Engineer: The target is UPF0102 protein GX806_03285, from the PVC group: MWSALKRRWSGRGPTGGGTRWTLGRWGEAQAEKFLKQKGYTILGRRMRIGRRDEIDLLARDGQTLVYVEVKTRPHEAFSRPAAAVHQAQRRNLSRAAVRYLKALKNPPRTFRFDVLEVIGGPDQPPRMRHIENAFALDRRYRVP

The starting design is a 63-residue minibinder: MSDKVQALIMLIAGGFGPKLNLKSFGLTKSEAKQFKSIVEKMKKIDPKEEFDELLKQLEELEQ

Here is the predicted structure of the unmutated complex.
């Protein structure tokens, strides 16, 4: 899962003390706030895929369901490519689910994978970089 | 169809079905019922163990 490339940094939250804030958790909160301000509806957070992976945010942008990977960095830095893990996952498509989606007479939504980079930390306003369609959908499971 | 249910079907289409943990998705009872019906339809199209596992998880959520 692409979320396996996300780094988590354990540290004190904004309130300090007994909180379980990490830089990654702070970054996810900033990403959610940013998307809400853009008019997205947040549908879910931290949804688990197996033991190691999760979807950071699931959101709706109009008629589009958006799976969001949140990358939190203290500074502007080069991005790591995620292509190898992402490509392996695409090869194991479920034919039943693809056929079900294609058989819908009025497919209700399109799908998109975004990356939302949160640059900075809790001590200052973050810089946000929203990369829409960061991962191309495999043609085999596009809904017409 | 619920947005979460459609998102789950898309994840299954993308090959993530065997790894899904439905508890973490926060499905309402209505959403779980809707998704269960769709998983049963997908199982008829292509019987796979991943659909049996999903149905088991959905039954556990009903309790």
């Amino acid at each position: 899962m692409w979320s396996a490339l996300k780094r988590r940094w354990s540290g004190r939250g904004p309130t300090g003390g007994g909180t379980r804030w990490t830089l990654g958790r702070w970054g996810e909160a900033q990403a959610e706030k940013f998307l809400k301000q853009k008019g997205y509806t947040i549908l879910g957070r931290r949804m688990r895929i197996g033991r190691r992976d999760e979807i950071d945010l699931l959101a709706r942008d109009g008629q589009t369901l958006v799976y969001v990977e949140v990358k939190t960095r203290p500074h502007e830095a080069f991005s790591r490519p995620a292509a190898a893990v992402h490509q392996a996952q695409r090869r194991n498509l479920s034919r039943a689910a693809v056929r079900y989606l294609k058989a819908l007479k009025n497919p209700p939504r399109t799908f998109r994978f975004d990356v939302l980079e949160v640059i900075g930390g809790p001590d200052q306003p973050p810089r946000m970089r929203h990369i829409e369609n960061a991962f191309a959908l495999d043609r085999r499971y596009r809904v017409p | 169809m619920s947005d979460k249910v459609q998102a789950l079907i898309m994840l299954i289409a993308g090959g993530f079905g065997p790894k899904l943990n439905l508890k973490s998705f926060g499905l309402t009872k209505s959403e779980a019922k809707q998704f269960k019906s769709i998983v049963e339809k997908m199982k008829k199209i292509d019987p796979k163990e991943e659909f049996d596992e999903l149905l088991k998880q959905l039954e556990e959520l009903e309790q």

What is the site like?

Analyst: The target offers hydrophobic strand residues such as Ile49, Leu58, Tyr67 and Phe111, a helix carrying Ala96, Ala97 and Tyr100, and several arginines. All structures and binding effects here are computed, not observed.

Engineer: Each trial modifies the best design so far, the parent sequence. What does M1Y+K19R do?

Analyst: It ranks about the same, so the parent sequence stays. Both substitutions are in loops, and neither design has a reliable pose to interpret.

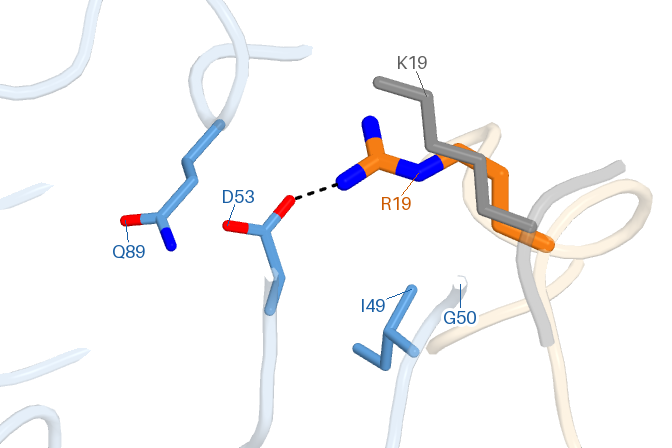
K19R near target Ile49, Gly50 and Asp53, with the old side chain gray, the new one orange and target residues blue. Here and below, any dashes link polar atoms that lie close in one sampled model; a bond that most other predictions lack is treated as absent in the text.

Engineer: And N21D, in a loop?

Analyst: It ranks higher and is kept. A credible pose appears, with binder Asp21 lying against target Arg48 and forming a backbone hydrogen bond and a salt bridge with it. The added negative charge probably helps position the loop.

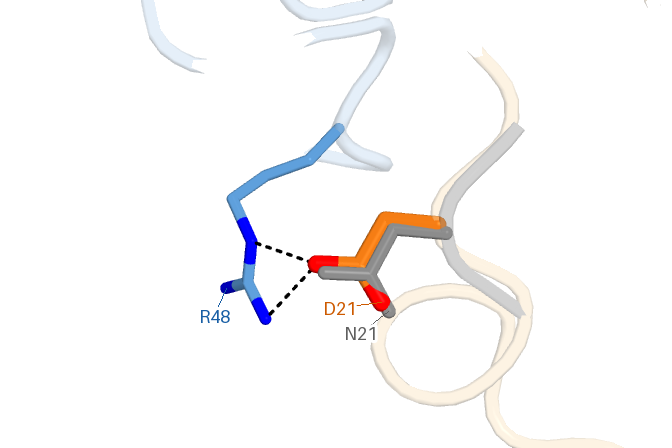
N21D beside target Arg48.

Engineer: What about Q6L+I12N+A13Y in helix 1?

Analyst: That ranks lower. In the parent sequence, Gln6 hydrogen-bonds to the backbone of target Arg109, while binder Ile12 and Ala13 rest on target Ala97. The variant's placement is uncertain. Added polarity or bulk may disturb that patch, but no substitution is isolated.

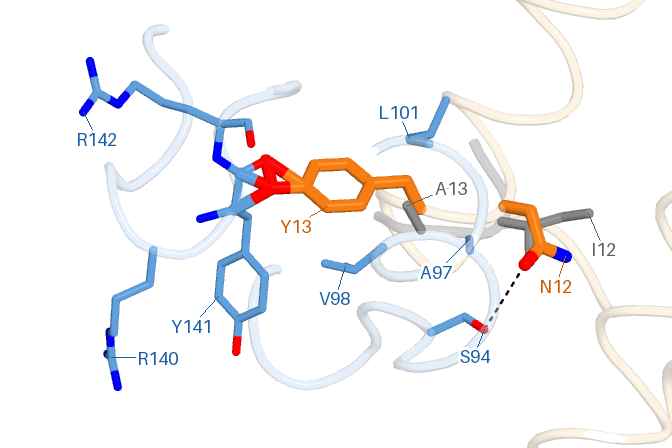
A13Y and I12N near target Ser94, Ala97 and Tyr141.

Engineer: I45V, in helix 2?

Analyst: It is predicted to be harmless, but is not adopted. Isoleucine touches target Ala96, whereas the shorter valine only grazes target Arg99, suggesting that this packing contributes little.

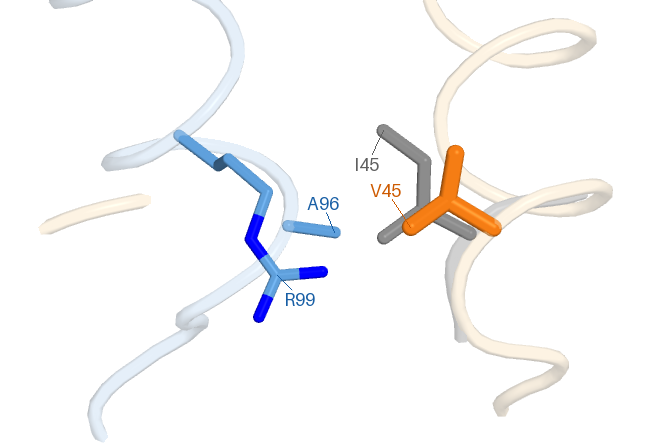
I45V with target Ala96 and Arg99.

Engineer: How does A7G fare?

Analyst: It ranks far lower. Binder Ala7 nestles against target Leu58 and Tyr67, and its backbone hydrogen-bonds to that tyrosine. With glycine, no dependable pose remains. Losing the methyl group may both leave a gap and loosen helix 1.

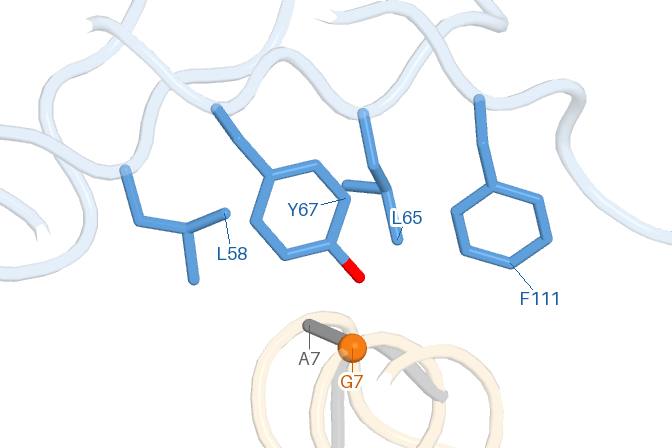
A7G laid onto the earlier pose, near target Leu58 and Tyr67.

Engineer: And A13R?

Analyst: It is predicted to be very harmful. Binder Ala13 sits against target Ala97 and shares a backbone hydrogen bond with target Ser94. The pose becomes unreliable, perhaps because a long, charged side chain cannot fit where the backbones come so close.

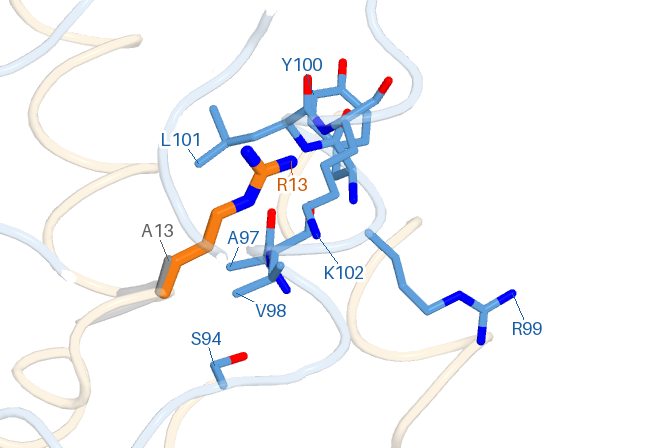
A13R laid onto the earlier pose, near target Ser94 and Ala97.

Engineer: What happens with D21Q+I38W+F51H?

Analyst: The design ranks lower and has no settled placement. Glutamine lacks the charge that pairs with target Arg48. The other substitutions alter binder Ile38 in helix 2 and Phe51 in helix 3, which meet target Tyr100 and Ala96 respectively. Any could be responsible.

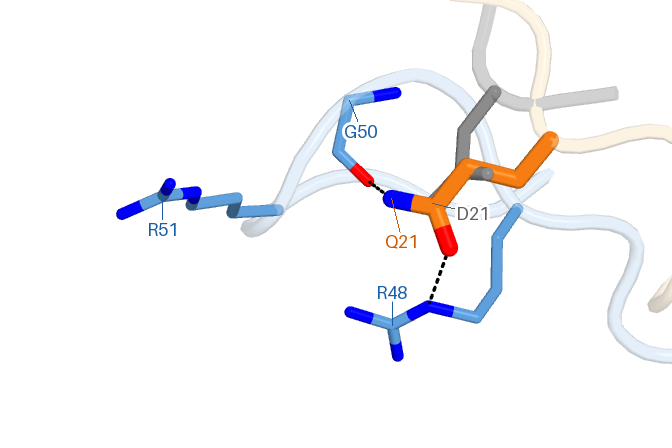
D21Q near target Arg48, Gly50 and Arg51.

Engineer: D3Y, early in helix 1?

Analyst: It is predicted to bind more weakly. Binder Asp3 touches target Leu43 and Leu65 and forms salt bridges with target Arg60 and Arg109. Neutral tyrosine cannot replace those bridges, which may explain its uncertain pose.

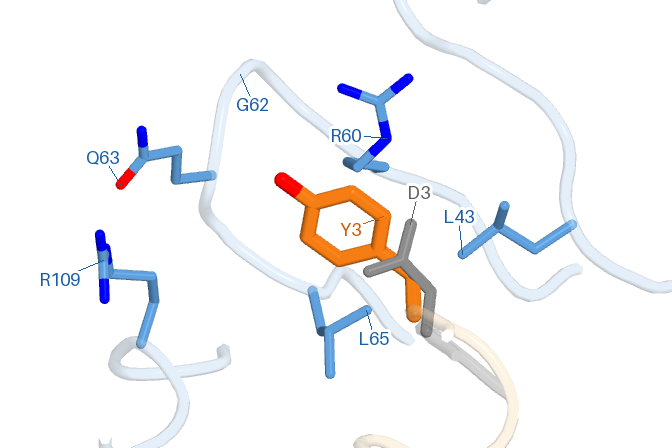
D3Y among target Leu43, Arg60, Leu65 and Arg109.

Engineer: What about F16A, in the loop after that helix?

Analyst: It ranks higher and becomes the parent sequence. Phenylalanine leans on target Ile49, which alanine only brushes, and binder Gln6 loses its hydrogen bond to target Arg109. These contacts do not explain the gain.

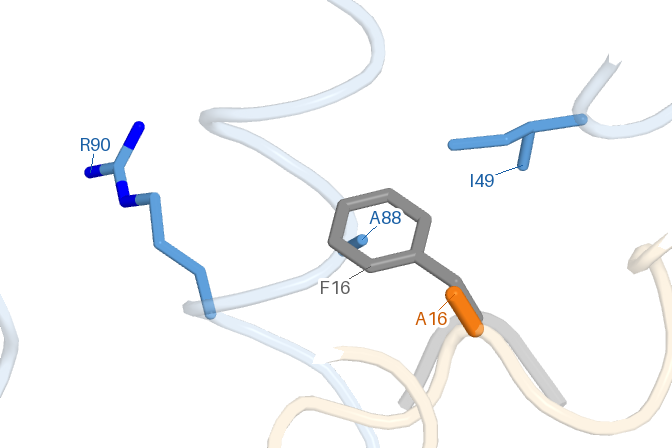
F16A near target Ile49, Ala88 and Arg90.

Engineer: And G14M+K41E+M42L?

Analyst: The combination is predicted to be helpful and is carried forward. In helix 1, binder Gly14 hardly reaches the target, whereas methionine settles against target Phe113 and Leu137. In helix 2, K41E gives up contact with target Tyr100, while M42L gains it and retains target Ala96 and Ala97. Binder Gln6 also recovers its hydrogen bond. Filling hydrophobic space plausibly helps, though the credit cannot be divided.

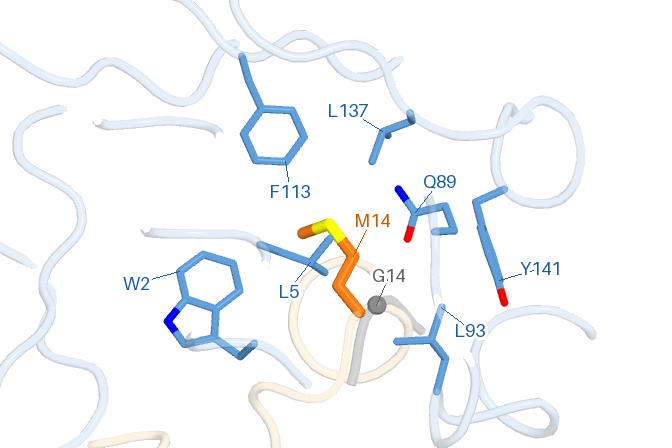
G14M with target Trp2, Leu5, Phe113 and Leu137.

Engineer: How about L20I+E49V, both in loops?

Analyst: The pair ranks higher and is kept. Binder Leu20 rests on target Ile49, while isoleucine only skims it and target Arg48. Binder position 49 has no lasting contact either way. Target Tyr100 gains binder Met1 as a partner and loses binder Leu42. The reason for the improvement is unclear.

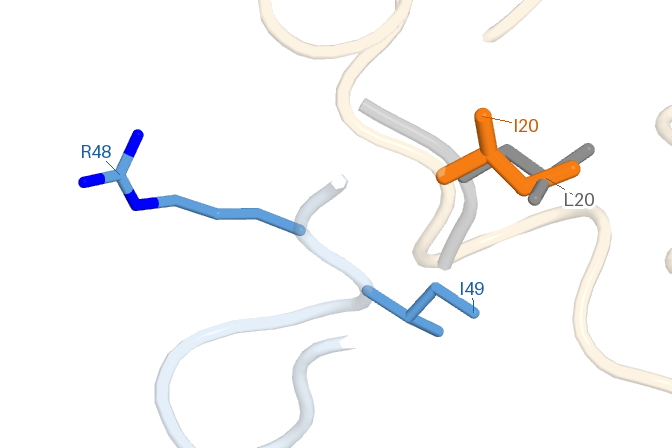
L20I beside target Arg48 and Ile49.

Engineer: What does M10G+I38V do?

Analyst: It ranks far lower. From helix 1, binder Met10 reaches into a hydrophobic cluster of target Tyr67, Leu101, Phe111, Leu137 and Val143, which glycine scarcely contacts. Binder Val38 still meets target Tyr100, so suspicion falls on M10G, although this trial cannot separate them.

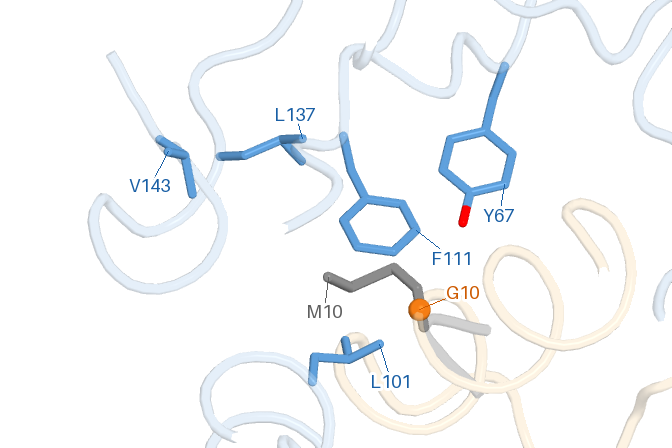
M10G among target Tyr67, Leu101, Phe111, Leu137 and Val143.

Engineer: And M10G alone?

Analyst: It too is predicted to be very harmful. The same packing disappears, and a new contact between binder Met14 and target Tyr67 does not compensate. Glycine probably leaves a cavity and may also destabilize the helix.

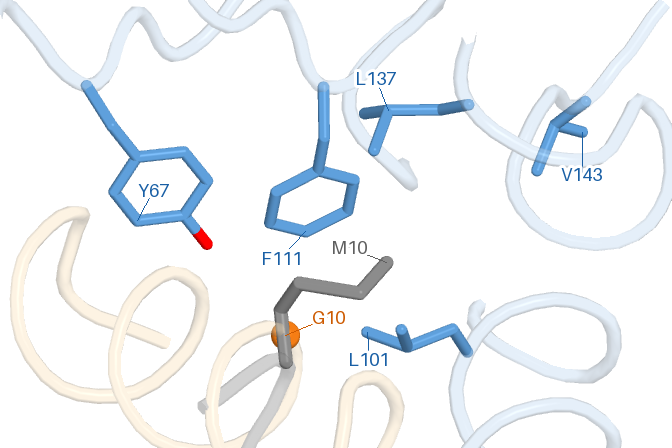
M10G with target Tyr67, Leu101 and Phe111.

Engineer: And I38V alone?

Analyst: The rank is essentially unchanged, so the parent sequence stays. Valine preserves the contact with target Tyr100, which apparently accepts either branched side chain. That points to M10G as the cause of the pair's decline.

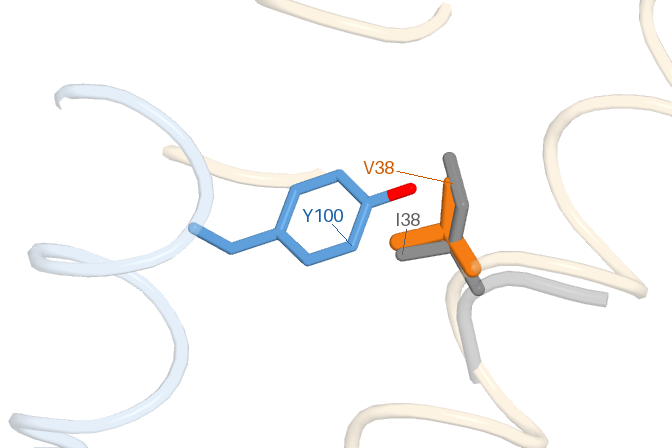
I38V beside target Tyr100.

Engineer: What about Q6I?

Analyst: It is predicted to be harmless, but is not carried forward. Glutamine lies against target Leu104 and Arg109; isoleucine meets target Leu65, Arg109 and Phe111. The pose shifts, with binder Ile9 losing target Ala97 and binder Met10 losing target Leu137, so gains and losses may cancel.

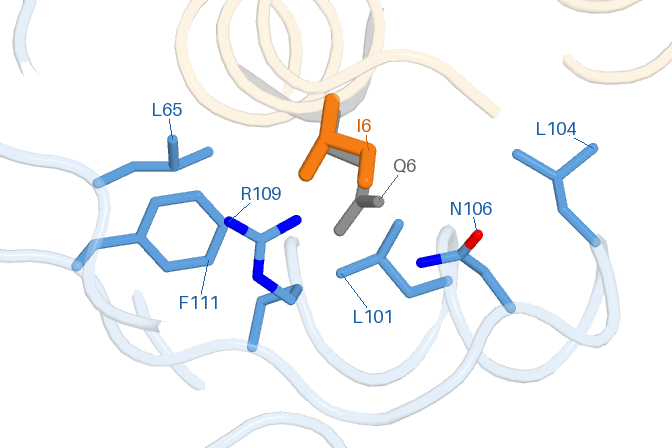
Q6I near target Leu65, Leu104, Arg109 and Phe111.

Engineer: And Q6I+M10G?

Analyst: Together they rank far lower. Binder Ile6 makes the same contacts as it does alone, but evidently cannot replace the methionine's reach into the hydrophobic cluster.

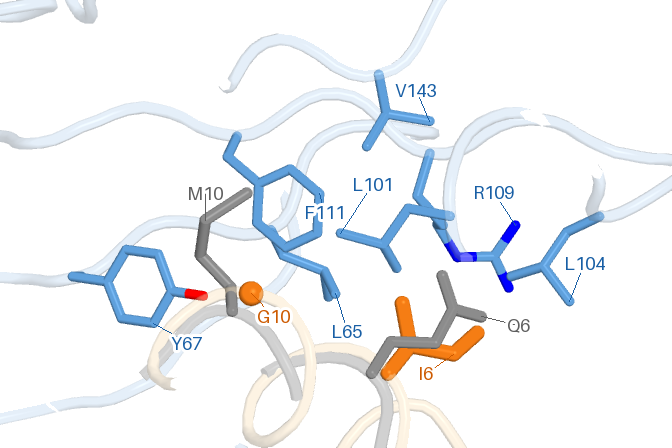
Q6I and M10G with target Leu65, Tyr67, Leu101 and Phe111.

Engineer: How does I9Y+S24L+L42W fare?

Analyst: It is predicted to bind far more weakly. Binder Ile9 and Leu42 fit against the target helix around Ala97, where larger aromatic rings may clash. Binder Ser24, in a loop, hydrogen-bonds to the backbone of target Arg48, which leucine's side chain cannot do. No trustworthy pose remains, and the causes cannot be separated.

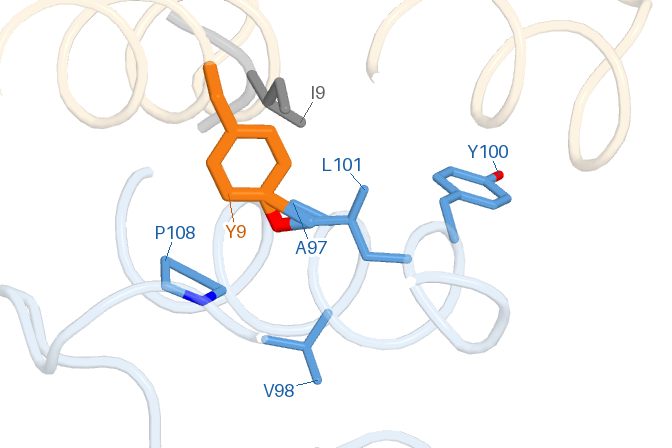
I9Y near target Ala97, Tyr100 and Leu101.

Engineer: What about Q6L+M10G?

Analyst: That ranks far lower. Binder Leu6 touches target Leu65 in place of Leu104 and Arg109, and glycine again loses most of the methionine's packing. A new hydrogen bond from the backbone of binder Ala13 to target Tyr141 does not rescue it.

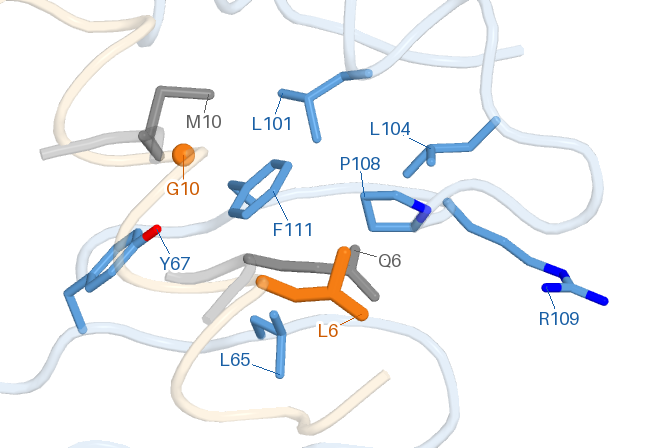
Q6L and M10G with target Leu65, Tyr67, Leu101 and Phe111.

Engineer: Which design is best overall?

Analyst: It carries G14M+F16A+L20I+N21D+K41E+M42L+E49V, ranks far higher than the start and has a confidently predicted interface. Its sequence is: MSDKVQALIMLIAMGAGPKIDLKSFGLTKSEAKQFKSIVEELKKIDPKVEFDELLKQLEELEQ

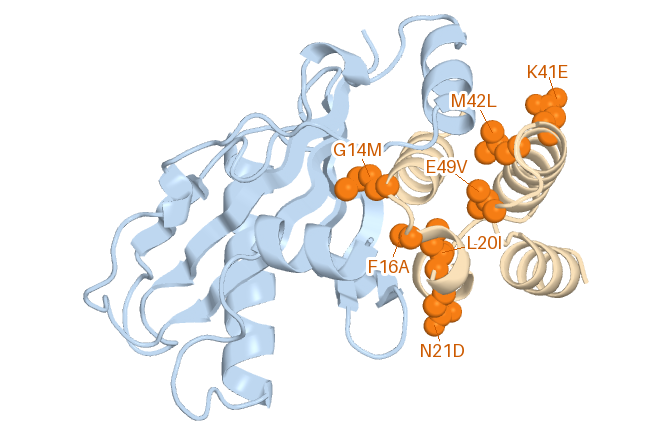
The final complex, with the target pale blue, the binder pale orange and side chains that differ from the start as orange spheres.

Engineer: So what does this target want from a binder?

Analyst: The predictions favor a helix with a closely fitted hydrophobic face. On the binder, that means a long nonpolar side chain like Met10, small alanines at 7 and 13, and supporting contacts from Ile9, Leu11 and Met14. They also favor acidic binder residues near target arginines: Asp3 by Arg60 and Arg109, and Asp21 by Arg48. The binder loop adds hydrogen bonds to the backbone of target Arg48 and Gly50.

Binder positions 38 and 45 tolerate valine, position 6 tolerates isoleucine, and position 16 does better with alanine than phenylalanine. The predictions argue against glycine at 7 or 10, arginine at 13 and tyrosine at 3. Less certainly, since those substitutions come in groups, they also disfavor bulky aromatics facing the target helix around Ala97.